Engineer: What surface does this minibinder cover on its target, a bacterial YCII-related domain-containing protein?

Target sequence: MFVVLLKFIDRGKAAGVLAGHKAWLDEGFAEGRFLLAGSLAAGQGGTVFIHGLSEEDVERRVTADPFVAQGVVTAEIVKITPNRADARLDFLTK

Starting binder: SIQEEIAEKAKEEFRKLIEKMMLFGALELIVDALSKLDKEMKIKLIEDFIEITREVMAEDPEKKGVGEDMLIILEDLLEEVKQ

Modelled complex:
């Protein structure tokens, strides 16, 4: 699985692509690939948890986010191999 | 009206998100709420979000950074909707 950190670098570009970013989130959740989206502390950005894709596919998916493509945020992709999970999330350890 | 009810609920939720410094969550709320409103109600709601943001910043200095970031986005969005 992957944790993606999206950190602001140009907030002035956000308004023009805001709807596109939300559509990107909606698509990822609808496909069952996004598990969680959240806000980073102090308004620094957001995070998305991604499952069921290769690292190459995750890189392509993240680059397609309008926030990333238009330079609103930078993206850091952290690969995680889950060792232990709550019963509600144990599908991540398979 | 239905649109006025949508706007009032959105304002209540927006304040909670800004008070928690949940900028990305607030951005999603903005898009969702505006998608349900006509142009005049969009403008009014964005202006209300700006006012709420300024109120939260005035009440809590720790929210000033998140508030300033939100104001940048909201003011640009307001200009776009007015066009």
């Amino acid at each position: 699985m992957f944790v993606v950190l999206l950190k602001f670098i140009d907030r002035g570009k956000a308004a023009g692509v805001l709807a596109g970013h939300k559509a990107w989130l909606d698509e990822g959740f609808a496909e069952g690939r996004f598990l969680l989206a959240g806000s980073l502390a102090a308004g620094q950005g957001g995070t998305v948890f991604i499952h069921g894709l290769s690292e190459e596919d995750v890189e392509r998916r993240v680059t397609a986010d309008p926030f990333v493509a238009q330079g609103v945020v930078t993206a850091e992709i952290v690969k995680i191999t889950p060792n232990r999970a709550d019963a509600r999330l144990d599908f991540l350890t398979k | 009206s239905i649109q006025e009810e949508i706007a009032e609920k959105a304002k209540e939720e927006f304040r909670k998100l800004i008070e928690k410094m949940m900028l990305f969550g607030a951005l999603e709320l903005i898009v969702d709420a505006l998608s349900k409103l006509d142009k005049e109600m969009k403008i009014k709601l964005i202006e209300d979000f700006i006012e709420i943001t300024r109120e939260v910043m005035a009440e809590d200095p720790e929210k000033k950074g998140v508030g300033e970031d939100m104001l940048i986005i909201l003011e640009d969005l307001l200009e776009e909707v007015k066009q």

Analyst: It covers a patch of helices, strands and loop, mostly nonpolar with a few charges, chiefly using its own helices 2 and 4. All structures and outcomes here are computed, and none has been checked by experiment.

Engineer: The first binder mutant has D to Y at position 69 and E to Y at position 80, both in helix 4.

Analyst: The pair is predicted to impair binding. Y69 still touches target R11 but loses the salt bridge, while Y80 rests against target G16 without the former backbone hydrogen bond. Either loss could matter.

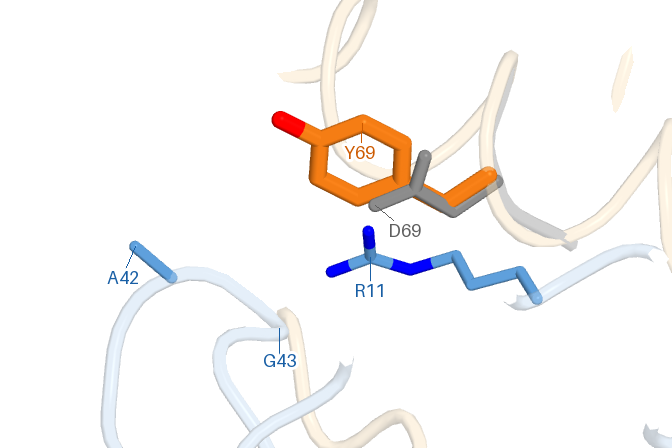
D to Y at position 69 beside target R11, A42 and G43, with the old side chain gray, the new one orange and target residues blue. Throughout, dashed lines are the polar contacts of just the one model drawn; the description keeps to bonds found in a majority of the models.

Engineer: What about G to L at position 25, in helix 2?

Analyst: The modelled interface deteriorates sharply, and the binder has no reliable placement. The glycine backbone hydrogen-bonds to target S39, an approach that probably leaves little room for a side chain.

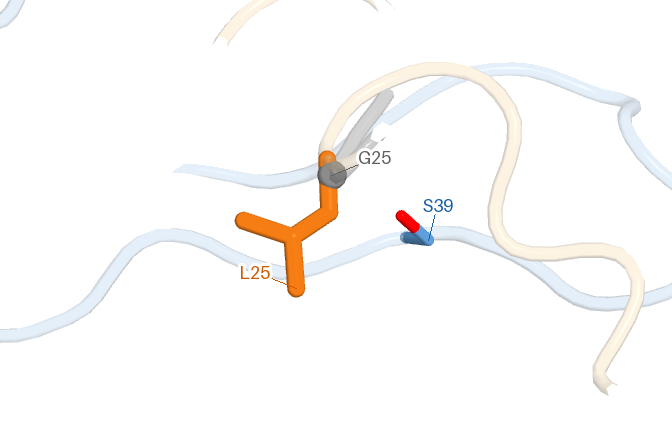
G to L at position 25, near target S39.

Engineer: And F to M at position 24 with L to E at position 27?

Analyst: This is predicted to be very harmful, leaving the binding geometry uncertain. In the baseline, F24 nestles among target L6, F8, G45, G46 and F67, and L27 meets target L18 and F67. Losing the ring or burying a charge could each spoil this nonpolar cluster.

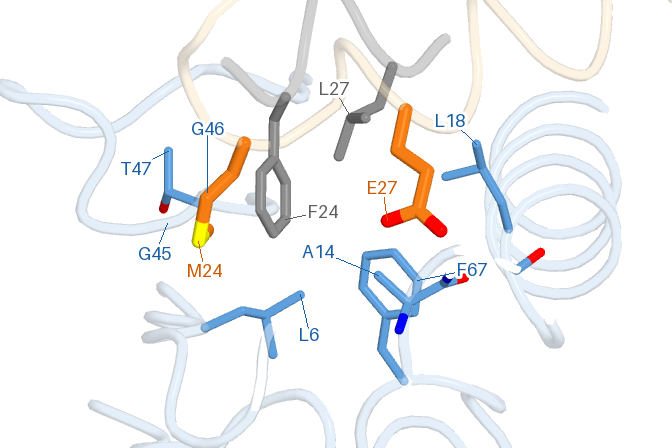
F to M at position 24 and L to E at position 27, overlaid on the baseline pose near target L6, L18, G45, G46 and F67.

Engineer: How does L to V at position 27 fare alone?

Analyst: It is predicted to be harmful. The shorter valine keeps target L18 but no longer reaches F67, and binder F24 loses its hydrogen bond to target S39. Reach seems to matter here.

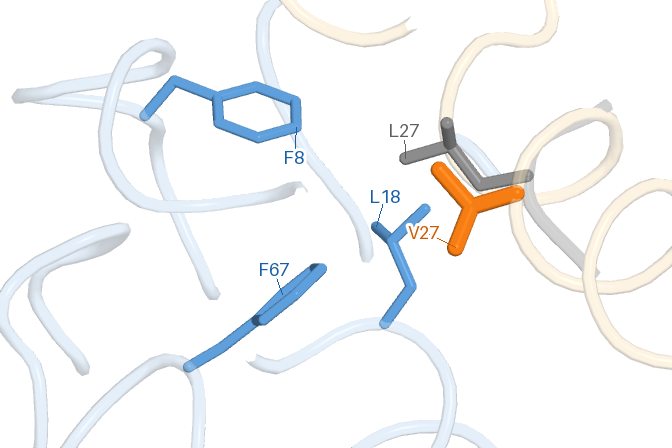
L to V at position 27, with target F8, L18 and F67.

Engineer: Take G to Y at position 25 with I to E at position 72.

Analyst: That mutant is predicted to impair binding severely, and no dependable pose emerges. Binder I72 only grazes target R11 and G12. Crowding at position 25 would fit the leucine result, though the two mutations aren't separated.

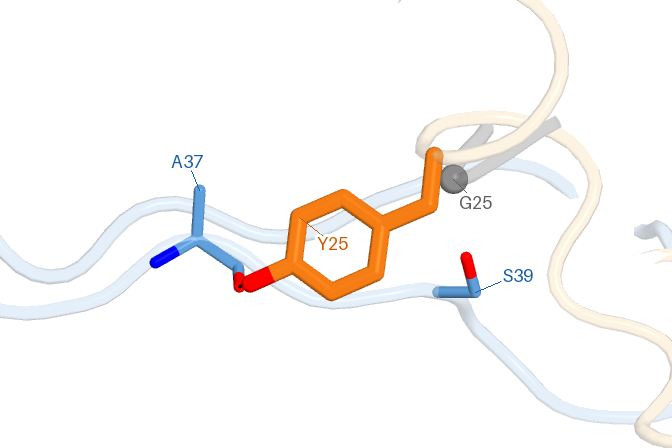
G to Y at position 25, near target A37 and S39.

Engineer: What of M to N at loop position 22 with E to D at position 28, in helix 2?

Analyst: The modelled interface deteriorates. N22 hydrogen-bonds to target S39, but binder G25 loses its own bond there. D28 trades packing against target L25 for a salt bridge with K22, and sits near the target's like-charged D26. The new polar contacts apparently don't repay the losses.

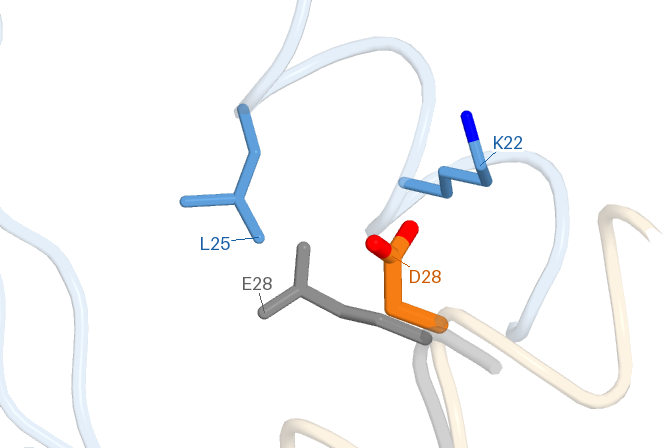
E to D at position 28, with target K22 and L25.

Engineer: And L to K at position 27?

Analyst: It is predicted to be highly harmful, with no trustworthy pose. Lysine presumably puts a charge where leucine lay against the target's greasy L18 and F67.

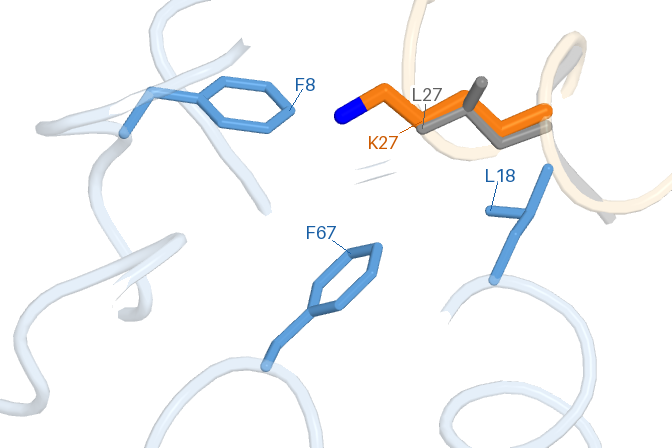
L to K at position 27, overlaid on the baseline pose near target F8, L18 and F67.

Engineer: Consider D to N at position 32 with D to E at position 69.

Analyst: The modelled interface deteriorates greatly. Yet position 32 still just brushes target K22, and E69 keeps the salt bridge to target R11. Binder E28 leaves target L25 and nears D26, but the contacts don't explain so large an effect.

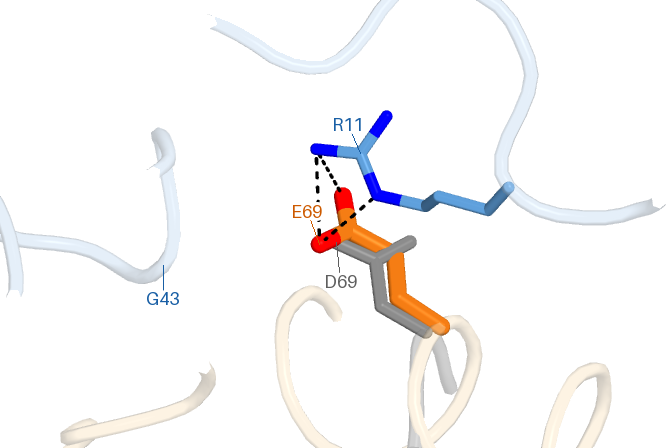
D to E at position 69, with target R11 and G43.

Engineer: What does E to F at position 28 do?

Analyst: It is predicted to impair binding heavily, and the binder cannot be placed with confidence. Glutamate lies against target L25, near charged residues, a setting that may suit a flexible, polar-tipped chain better than a ring.

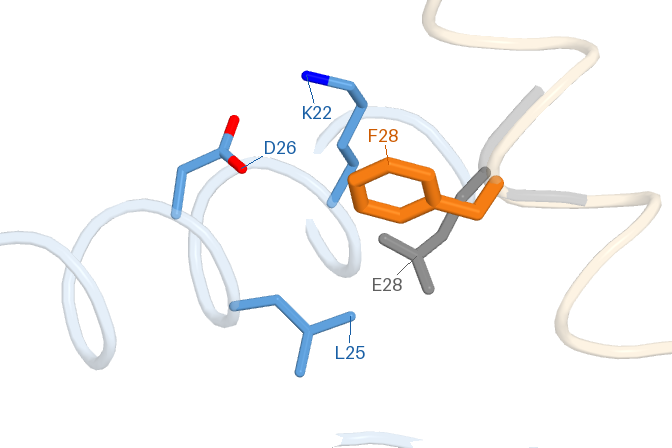
E to F at position 28, among target K22, L25 and D26.

Engineer: And D to S at position 69?

Analyst: This mutation is predicted to improve binding and enters the baseline. Serine replaces the salt bridge to target R11 with a hydrogen bond and adds another to the backbone of target G43. Binder L23 also gains a backbone bond to target S39. A small hydroxyl seems to fit here better than a carboxylate.

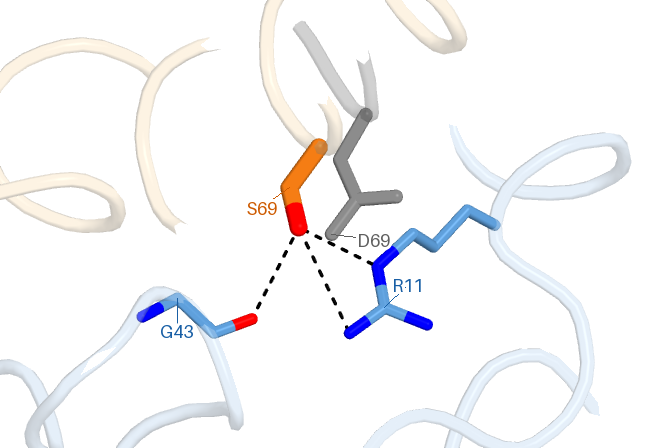
D to S at position 69, with target R11 and G43.

Engineer: On that baseline, what about E to D at position 28 alone?

Analyst: It is predicted to be harmful. Aspartate gains a salt bridge to target K22 and avoids D26, but again loses target L25. That packing may be worth more than the charge pairing.

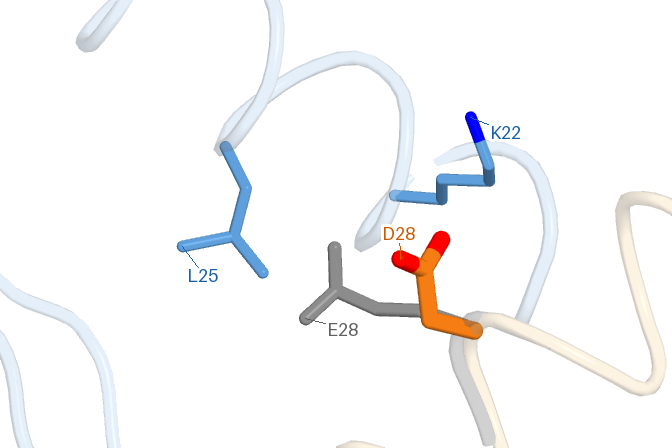
E to D at position 28, beside target K22 and L25.

Engineer: And E to I at position 28?

Analyst: Here the modelled interface deteriorates badly. Isoleucine keeps target K22 and L25, but binder L23 and F24 lose their backbone bonds to target S39, and binder L27 loses target F67. The branched side chain may shift helix 2.

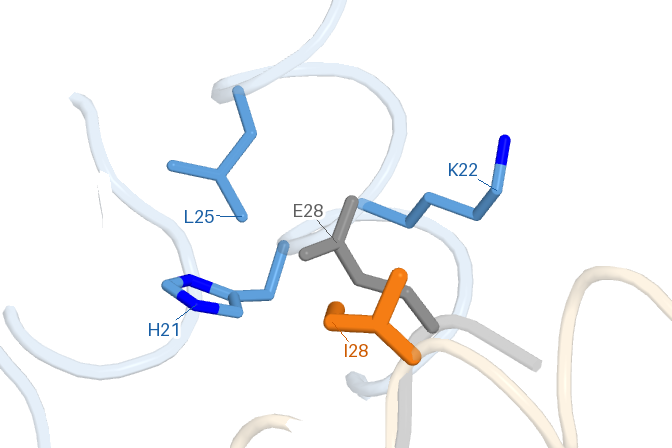
E to I at position 28, with target H21, K22 and L25.

Engineer: Next comes M to G at loop position 21 with L to M at position 27.

Analyst: The pair is predicted to be helpful, and both are carried forward. Position 21 hardly meets target S39 either way, while M27 retains target L18 and F67. Flexible methionine might settle better, or glycine might relax the loop; the contacts don't decide it.

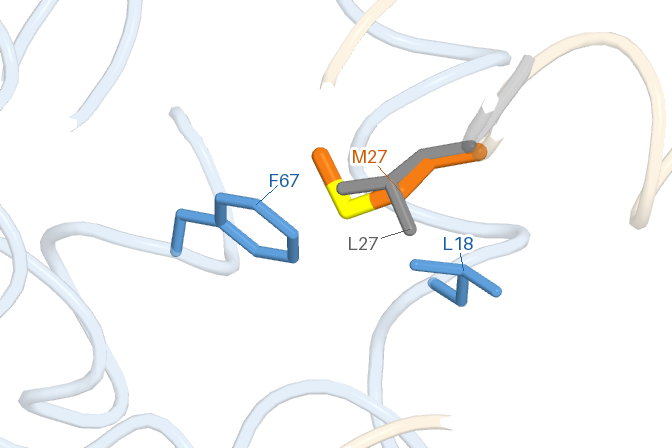
L to M at position 27, with target L18 and F67.

Engineer: How about L to F at position 77, in helix 4?

Analyst: That is predicted to be very harmful. The ring keeps target A15 and adds L18, but binder E28 loses target L25 and binder V31 loses target K22. Extra bulk under helix 4 may lever helix 2 away.

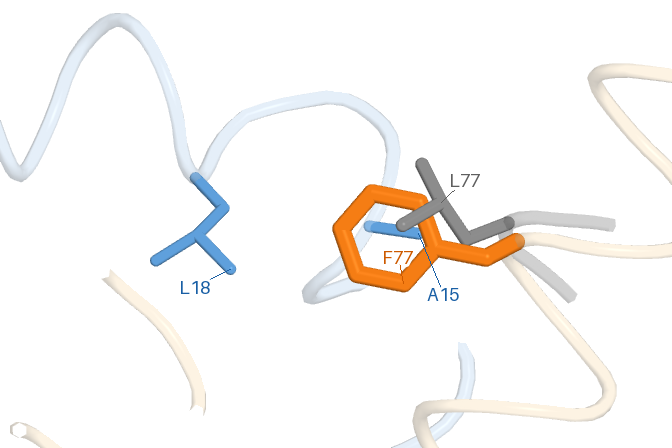
L to F at position 77, near target A15 and L18.

Engineer: And M to R at position 22 with D to E at position 76?

Analyst: The modelled interface improves, making this mutant the baseline. Position 22 stays at the fringe of target S39, while the longer E76 rests on target A15, which aspartate only skimmed. That reach may help, though neither mutation is isolated.

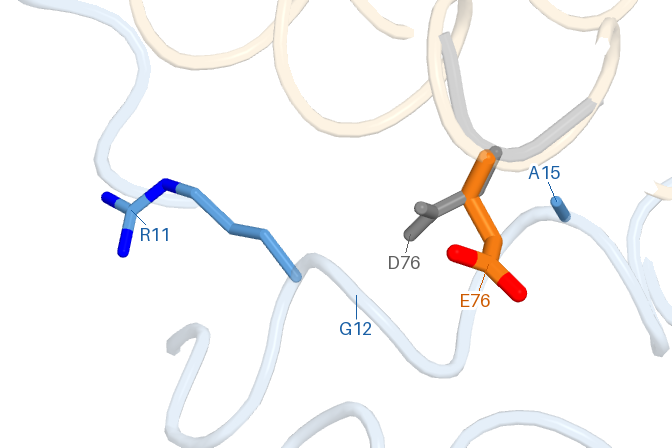
D to E at position 76, with target R11, G12 and A15.

Engineer: What about E to W at position 28 with E to T at position 76?

Analyst: Together they are predicted to impair binding. W28 keeps target K22 and L25 and adds A37, and T76 still touches target A15, so the contacts offer no clear cause.

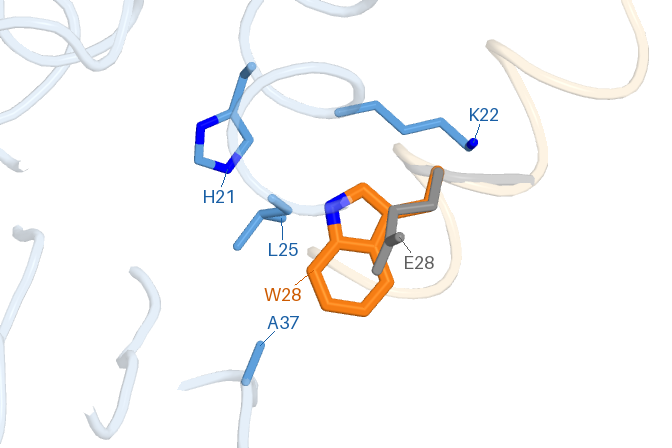
E to W at position 28, among target H21, K22, L25 and A37.

Engineer: Which design comes out best?

Analyst: The one carrying G21, R22, M27, S69 and E76. Its interface is confidently modelled and predicted to be much better than the starting one.

Final binder: SIQEEIAEKAKEEFRKLIEKGRLFGAMELIVDALSKLDKEMKIKLIEDFIEITREVMAEDPEKKGVGESMLIILEELLEEVKQ

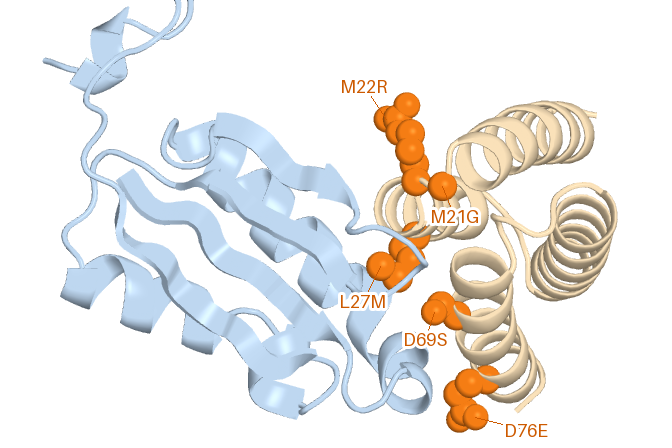
The final complex, with the target pale blue, the binder pale orange and side chains that differ from the start as orange spheres.

Engineer: So what does this target want from a binder?

Analyst: The predictions favor a nonpolar face on helix 2: L23 and F24 against target F8, with backbone bonds to target S39, methionine or leucine at 27 spanning target L18 and F67, and V31 against target L18, A19 and K22. They favor glycine at 25 and prefer glutamate at 28 to every replacement tried. On helix 4, they favor a small hydrogen-bonding serine at 69, between target R11 and G43, with leucine at 77 and possibly glutamate at 76 against target A15. They argue against bulk at 25 or 77, against charge or shortening at 27, and against gaining a local contact at the expense of how helix 2 sits.